# An antibody Fv against a phage head-tail adaptor

The target is a phage head-tail adaptor: MNSLTWDDTVTLIGTSGFAEDELGQQIPVTEETTVYCSKMPVSRQEFYLAGQSDIQVSEILVVHPYEYNGEKTVIFNGKKLHIIKTYQLSMDELELTCTERLGDKSG

The starting Fv, numbered sequentially along each chain: VH: EVKLVESGEGLVKPGGSLKLSCAASGFTLSSRGRSWVRQTPEKRLDWVAYINGNGQFIYYADTVKGRFTISRDNARNTLYLQMSSLKSEDTAMYYCTRFYTIIAGDLFYVWGTGTTVTVSS VL: DIVMTQSQKFMSTSVGDRVSVTCKASQNVYRYLAWYQQKSGQSPKVVIYSASNRNSGVPDRFTGSGSGTDFTLTISNVQSEDLAEYFCHQHYSSPWTFGGGTKLEIK

Predicted structure:
């Protein structure tokens, strides 16, 4: 049973195109947008599946689908996270499953 | 600076069709959400349609669902509204908007100057 | 649909006075509430977002308050350039709806 509070914020990081620096080189232009969100518990099932792939789910955040534009990176509580899954819960609720790592197995 | 310019104004009969366009100017190709909002002759503001930056989420007001189609061409930085089965109550000034986040003064933050649609017999 | 009600369609005031425009939502919209100002012959402009945050360039005499269902836009020390129609708008749940507007006139 999910309890949505909309008491947290998350910053979505997207790329809107490219610009030239003063040397004429193409650089990506990022856009940051900060929206209200609801922080959800990370379920046992999500931990189990992520553990098998050596991916640790760090946060599950709910935003509104209309606020999401396909971003793959967020900042939540000062921490950069990667969106590994999106799932629409309802017309107005989009679940973002976030991790600190993209399956990196450094030794 | 982003500017939004609507076009496609027209006078049409009930049942007719019309396509509105909105060209965005300003250098950055933006993937933010965009919307159409209309203002009736009585000055009521009605949200009409919304499309997010990558086109994944599209929403319509109930009064236009099934008759209007919102679309975008990000390479041309252009927003469209295809209107069909027009009714007299669709008569309004149509604004295109650029949607930003709610925390940064968003929603319908940047508005065009509007284009007029008149539906009458 | 969430109905946004501005019970006063028309308000008269004098320069230097304080005026409050009210807006009531038919259900909880949390802080997903904005106030728009529309001067004659112009497009609407956002003045307050997230219920209480002033948009860039808006004088501090404009104050938004409330959350949930009851919202107020207060203009202190009213100036002649504040002559406009004011609309509230919720974007918590689609369809996103506007109030009917409150037209402010200077006596």
């Amino acid at each position: 049973m999910n309890s949505l509070t909309w008491d947290d914020t998350v910053t979505l990081i997207g790329t809107s195109g490219f610009a030239e620096d003063e040397l004429g080189q193409q650089i990506p232009v990022t856009e940051e947008t900060t929206v209200y969100c609801s922080k959800m518990p990370v379920s046992r099932q999500e931990f189990y599946l992520a553990g098998q792939s050596d991916i640790q789910v760090s946060e599950i955040l709910v935003v509104h689908p209309y606020e999401y534009n396909g971003e793959k990176t967020v900042i939540f509580n000062g921490k950069k996270l990667h969106i590994i899954k999106t799932y629409q819960l309802s017309m107005d609720e989009l679940e973002l499953t976030c991790t600190e790592r993209l399956g990196d197995k450094s030794g | 600076e982003v500017k939004l310019v609507e076009s496609g104004e027209g006078l049409v009969k009930p049942g007719g069709s019309l396509k509105l366009s909105c060209a965005a100017s300003g250098f950055t190709l933006s993937s933010r959400g965009r919307s159409w909002v209309r203002q009736t002759p009585e000055k009521r503001l009605d949200w009409v349609a919304y499309i997010n930056g990558n086109g994944q989420f599209i929403y319509y007001a109930d009064t236009v669902k099934g008759r209007f189609t919102i679309s975008r061409d990000n390479a041309r930085n252009t927003l469209y509204l295809q209107m069909s089965s027009l009714k007299s109550e669709d008569t309004a000034m149509y604004y295109c908007t650029r949607f930003y986040t709610i925390i940064a003064g968003d929603l319908f933050y940047v508005w065009g100057t509007g284009t007029t649609v008149t539906v009458s017999s | 649909d969430i109905v946004m009600t501005q019970s006063q369609k028309f308000m008269s005031t004098s320069v230097g006075d304080r005026v409050s425009v009210t807006c009531k939502a038919s259900q909880n919209v949390y802080r997903y509430l904005a106030w728009y100002q529309q001067k004659s012959g112009q497009s609407p402009k956002v003045v307050i977002y997230s219920a209480s945050n002033r948009n860039s360039g808006v004088p501090d005499r404009f104050t938004g308050s409330g959350s949930g269902t009851d919202f107020t836009l207060t203009i202190s020390n009213v100036q002649s350039e504040d002559l406009a129609e004011y609309f509230c708008h919720q974007h918590y749940s689609s369809p996103w709806t506007f109030g009917g507007g409150t037209k402010l006139e200077i006596k």

All structures and binding effects described here come from prediction, and none from measurement.

## The heavy and light CDR3 loops

The first mutant, heavy Thr101 to Val, is predicted to be a worse binder. The threonine only grazes target Thr33, Thr34 and Val35. Valine, similar in shape but without the hydroxyl, does the same and brushes target Glu67, while light Ser50 loses its packing on target Tyr36. Such faint contacts explain little, and the start remains the running best.

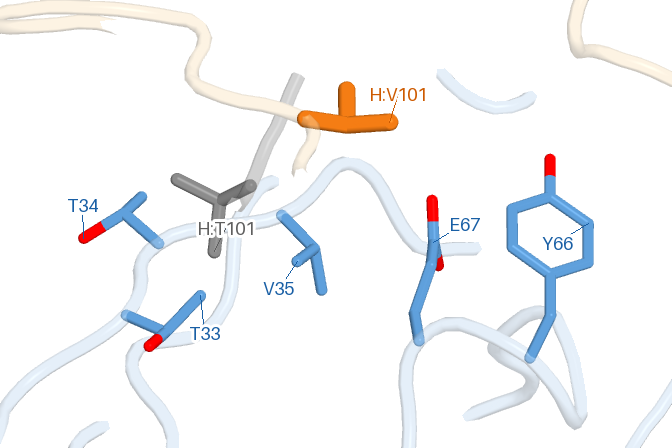
Heavy Thr101 to Val near target Thr33 to Val35, Tyr66 and Glu67, with the old side chain gray, the new one orange and target residues blue. In every panel, a dashed line is a polar contact in that particular model; the description keeps to bonds found in a majority of the models.

With light His91 to Met, the modelled complex seems about as tightly bound. Both residues hydrogen-bond to target Tyr66 through their backbone, which needs no particular side chain. Small gains and losses occur elsewhere, and the swap is not kept.

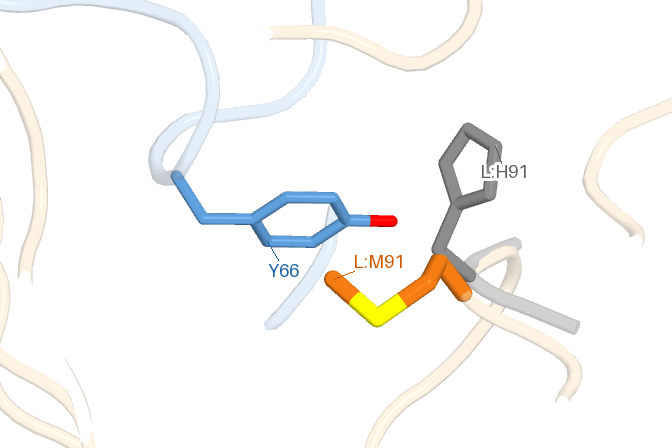
Light His91 to Met beside target Tyr66.

## Heavy CDR2

Swapping heavy Phe57 to Tyr does essentially nothing to predicted binding. Either ring lies against target Pro65, Gln88 and Leu94, and the added hydroxyl finds no partner on the target. Phenylalanine stays.

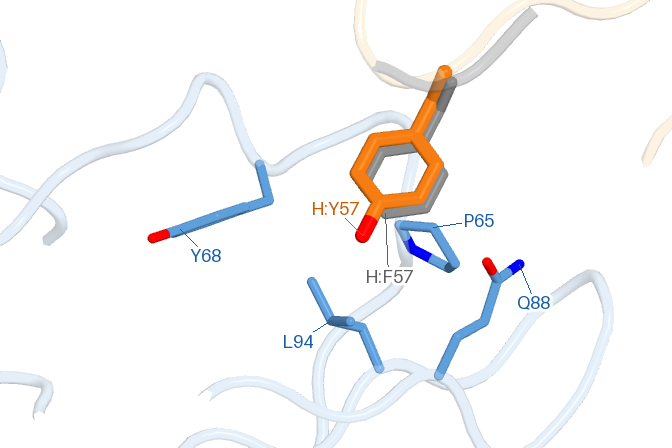
Heavy Phe57 to Tyr with target Pro65, Tyr68, Gln88 and Leu94.

Heavy Tyr50 to Arg is probably a neutral change in the model. Tyrosine packs on target Tyr66 and hydrogen-bonds to its backbone. Arginine instead forms a salt bridge with target Asp92 and bonds to the backbone of target Met91, a bond that heavy Tyr59 loses. The exchange appears to be even, and Tyr50 stays.

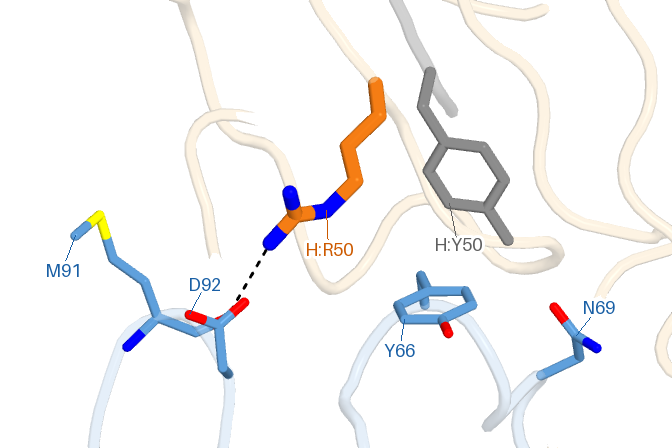
Heavy Tyr50 to Arg with target Tyr66, Asn69, Met91 and Asp92.

## The CDR3 loops around target Tyr66 and Glu67

With light His91 to Leu, the predicted complex seems more tightly bound. Leucine gives up the backbone hydrogen bond to target Tyr66 and hardly meets that residue. The gains are in heavy CDR3: Thr101 packs on target Glu67, Ile102 moves from target Tyr36 to Thr33, and Ile103 bonds backbone to backbone with target Thr34. Leucine may therefore help by letting the neighbouring loop settle differently. This mutant becomes the running best.

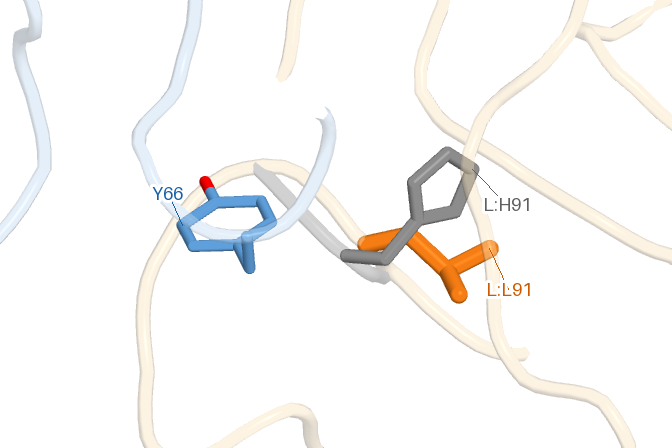
Light His91 to Leu beside target Tyr66.

On this new background, heavy Thr101 to Val greatly reduces predicted binding. Threonine now hydrogen-bonds to target Glu67 as well as packing on it. Valine cannot donate that bond and only skims target Thr33, while heavy Ile102 and Ile103 lose their new contacts. In this pose the hydroxyl probably helps anchor the loop, and it is retained.

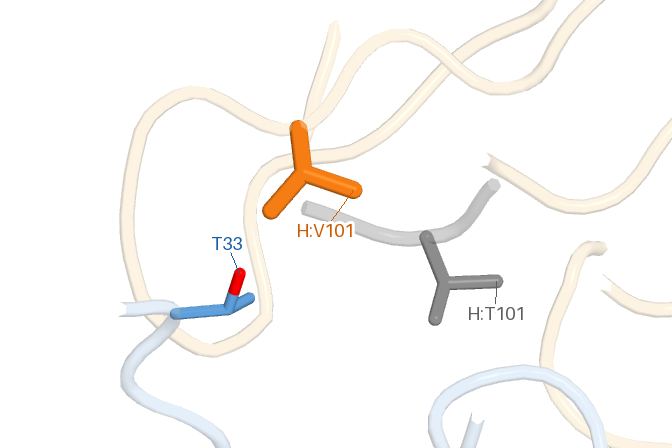
Heavy Thr101 to Val near target Thr33, with the old binder laid onto the new pose.

Light Leu91 to Tyr is expected to be a far worse binder. The backbone hydrogen bond to target Tyr66 returns, but heavy Thr101 stops packing on target Glu67 and heavy Ala104 loses a backbone bond to target Thr34. Histidine, methionine and tyrosine all allow the Tyr66 bond, yet all trail leucine, so fit with heavy CDR3 seems to matter more. Leucine stays.

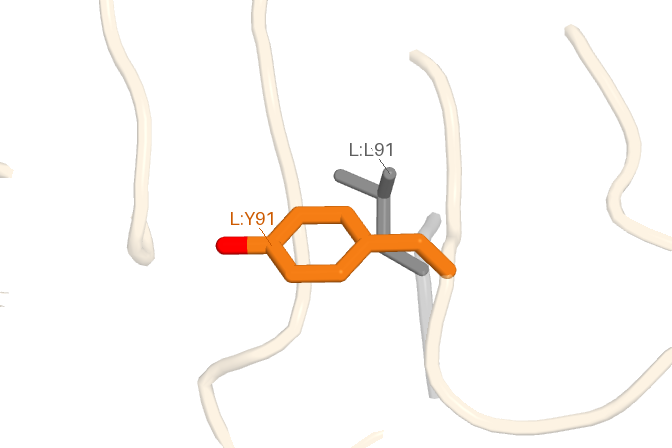
Light Leu91 to Tyr, with no target residue close enough to be drawn.

## The tyrosines of light CDR1 and heavy CDR2

With light Tyr32 to Gly, the modelled complex seems much more loosely bound. Tyrosine packs against target Trp6, Tyr36 and His64 and hydrogen-bonds to that histidine. Glycine has no side chain to offer and makes no lasting contact. Heavy CDR3 also loses bonds to target Glu67 and Thr34, and the swap is dropped.

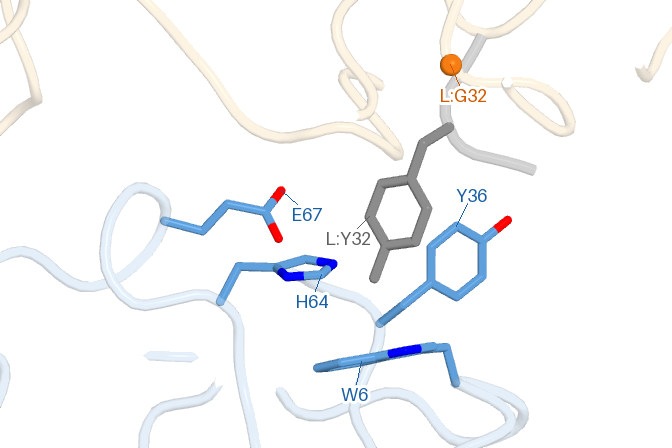
Light Tyr32 to Gly with target Trp6, Tyr36, His64 and Glu67.

Changing heavy Tyr59 to Met sharply reduces predicted binding. Methionine still touches target Met91, but lacks the tyrosine's hydrogen bond to that residue's backbone and its packing on target Tyr66. Heavy Thr101 also leaves target Glu67. A flexible, nonpolar chain seems a poor substitute for a ring with a hydroxyl, so Tyr59 stays.

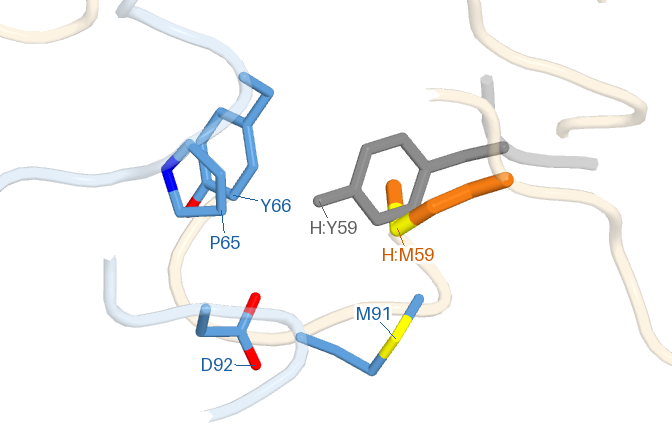
Heavy Tyr59 to Met with target Pro65, Tyr66, Met91 and Asp92.

Light Tyr32 to Phe is predicted to be a far worse binder. The ring still packs on target Trp6, Tyr36 and His64, but the hydrogen bond to His64 is gone, and heavy Thr101 again loses target Glu67. A new salt bridge from light Arg31 to target Asp7 does not compensate. Since glycine and phenylalanine both fare badly, the hydroxyl appears important in this pose, and tyrosine is kept.

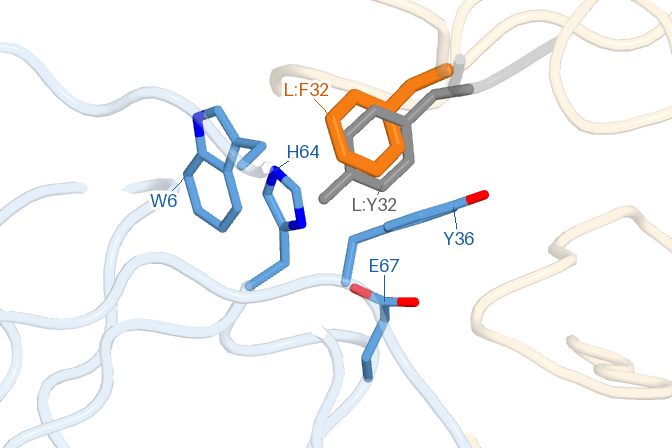
Light Tyr32 to Phe with target Trp6, Tyr36, His64 and Glu67.

## The heavy loops and light CDR3

With heavy Arg32 to Lys, heavy Asp106 to Arg and light Trp96 to Phe together, the predicted complex seems more loosely bound. Lys32 keeps the salt bridge to target Glu31 but loses arginine's packing there and its contacts with target Thr33. Asp106 sits near the like charge of target Glu31, whereas Arg106 pairs with target Glu67 and packs on target Tyr66. Phe96 touches that tyrosine as tryptophan does. No single swap can be blamed, and none is carried forward from this mutant.

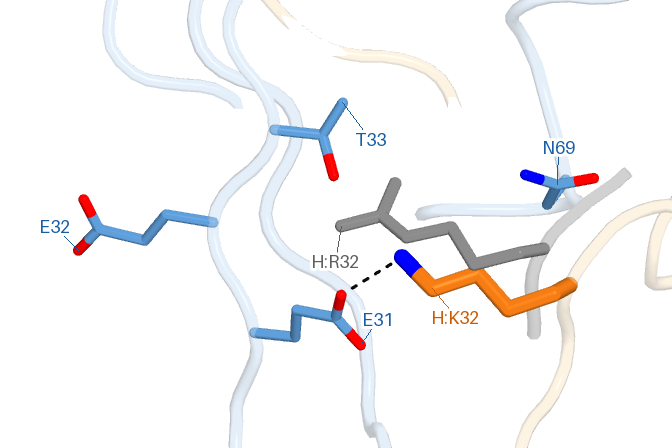
Heavy Arg32 to Lys with target Glu31, Glu32, Thr33 and Asn69.

Replacing heavy Leu29 with Phe does essentially nothing to computed binding. Leucine rests on target Ser16 and Glu31, while phenylalanine keeps no regular contact. That packing appears dispensable, and the running best is unchanged.

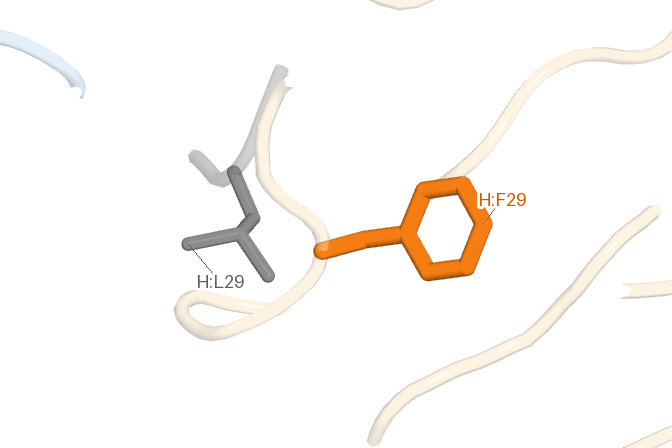
Heavy Leu29 to Phe, with the old binder laid onto the new pose and no target residue close enough to be drawn.

The mutant combining heavy Ser31 to Asn, heavy Asp106 to Arg and light Ser94 to Leu is predicted to be a better binder. Arg106 trades the likely repulsion from target Glu31 for a salt bridge to target Glu67 and packing on target Tyr66. Light Leu94 also packs on Tyr66, where serine only grazes target Met91 and Asp92. Asn31 loses serine's hydrogen bonds to target Glu31 and Asn69, but the pose shifts, and heavy Ser30 and Gly33 take these up. Heavy Thr101 loses its hydrogen bond to target Glu67. The swaps share the credit and all enter the running best.

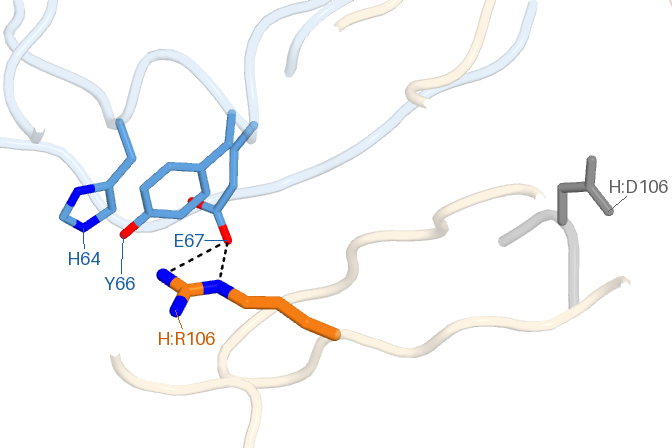
Heavy Asp106 to Arg with target His64, Tyr66 and Glu67, the old binder laid onto the new pose.

With heavy Arg32 to Lys, heavy Arg106 to Lys and light Leu94 to Thr, the modelled complex seems far more loosely bound. Lys32 still pairs with target Glu31 and adds a hydrogen bond to target Thr33. Lys106, despite its charge, holds neither target Glu67 nor Tyr66. Thr94 leaves Tyr66 and bonds to target Asp92 through its backbone, and heavy Tyr59 leaves Tyr66 too. Uncovering that ring is a plausible cause, though the swaps cannot be separated. All are dropped.

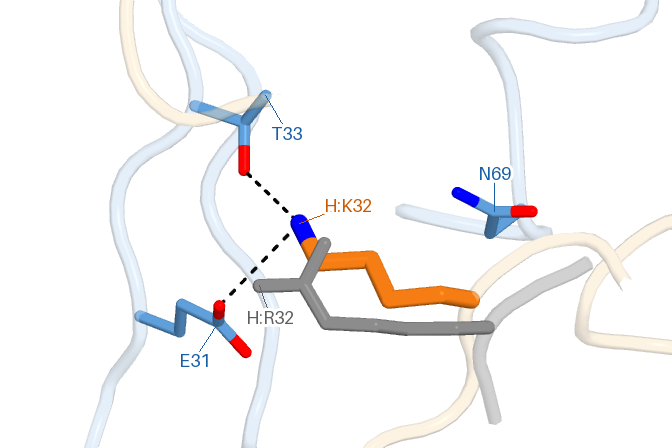
Heavy Arg32 to Lys with target Glu31, Thr33 and Asn69.

Heavy Arg106 to Ser, on its own, greatly reduces predicted binding. The short serine reaches neither target Tyr66 nor Glu67, and heavy Tyr59 and Thr101 lose their packing on those respective residues. Arginine, which is kept, thus matters in this design, probably because its long chain and flat, charged tip engage both at once. The earlier mutant pairing it with heavy Lys32 and light Phe96 shows that it does not guarantee a gain.

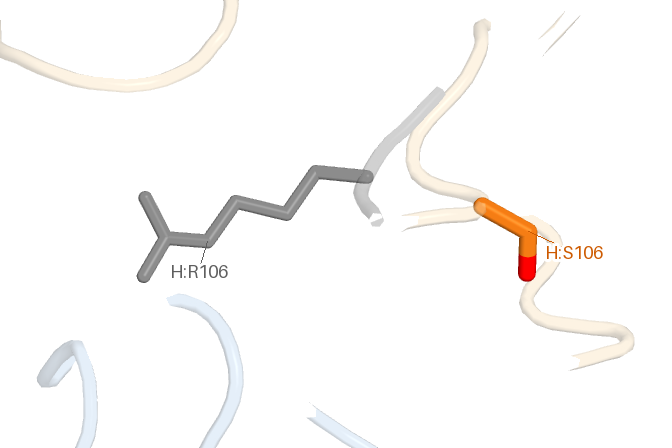
Heavy Arg106 to Ser, with the old binder laid onto the new pose and no target residue close enough to be drawn.

Heavy Arg32 to Lys, Phe57 to Met and Thr101 to Val together are probably a neutral change in the model. Lys32 keeps the salt bridge to target Glu31. Met57 covers target Pro65 and Leu94 but no longer Gln88. Val101 packs on target Glu67, as threonine does, and on target Thr33. Valine may be tolerated because the threonine's hydrogen bond is already gone, although the other swaps could mask a cost. The running best stands.

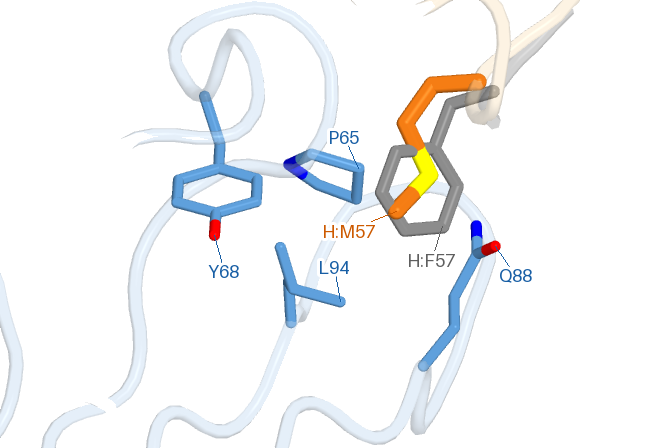
Heavy Phe57 to Met with target Pro65, Tyr68, Gln88 and Leu94.

## The whole interface

The best design overall carries heavy Ser31 to Asn, heavy Asp106 to Arg, light His91 to Leu and light Ser94 to Leu. It is predicted to bind far better than the start, and its interface is modelled with confidence.

Its sequence is: VH: EVKLVESGEGLVKPGGSLKLSCAASGFTLSNRGRSWVRQTPEKRLDWVAYINGNGQFIYYADTVKGRFTISRDNARNTLYLQMSSLKSEDTAMYYCTRFYTIIAGRLFYVWGTGTTVTVSS VL: DIVMTQSQKFMSTSVGDRVSVTCKASQNVYRYLAWYQQKSGQSPKVVIYSASNRNSGVPDRFTGSGSGTDFTLTISNVQSEDLAEYFCHQLYSLPWTFGGGTKLEIK

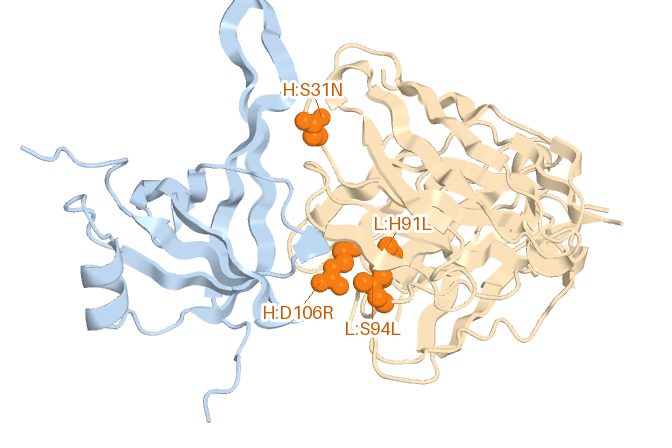
The final complex, with the target pale blue, the binder pale orange and side chains that differ from the start as orange spheres.

## What this target wants

The predictions favor surrounding target Tyr66 with large side chains: heavy Tyr50, Tyr59 and Arg106, and light Leu94 and Trp96. They also favor positive charge facing the target's glutamates, with arginine at heavy 106 for Glu67 and arginine, or perhaps lysine, at heavy 32 for Glu31. An aromatic ring, or possibly methionine, suits heavy 57 over target Pro65 and Leu94. Heavy Ile103 lies along target Thr34 to Tyr36, an arrangement that leucine at light 91 seems to support indirectly.

The models argue against serine at heavy 106, and less directly against lysine or aspartate there. They also disfavor methionine at heavy 59 and tyrosine at light 91. Threonine is the safer choice at heavy 101, especially when it can hydrogen-bond to target Glu67. So is tyrosine at light 32, although it was tested only before the pose shifted and is not among the final design's main contacts.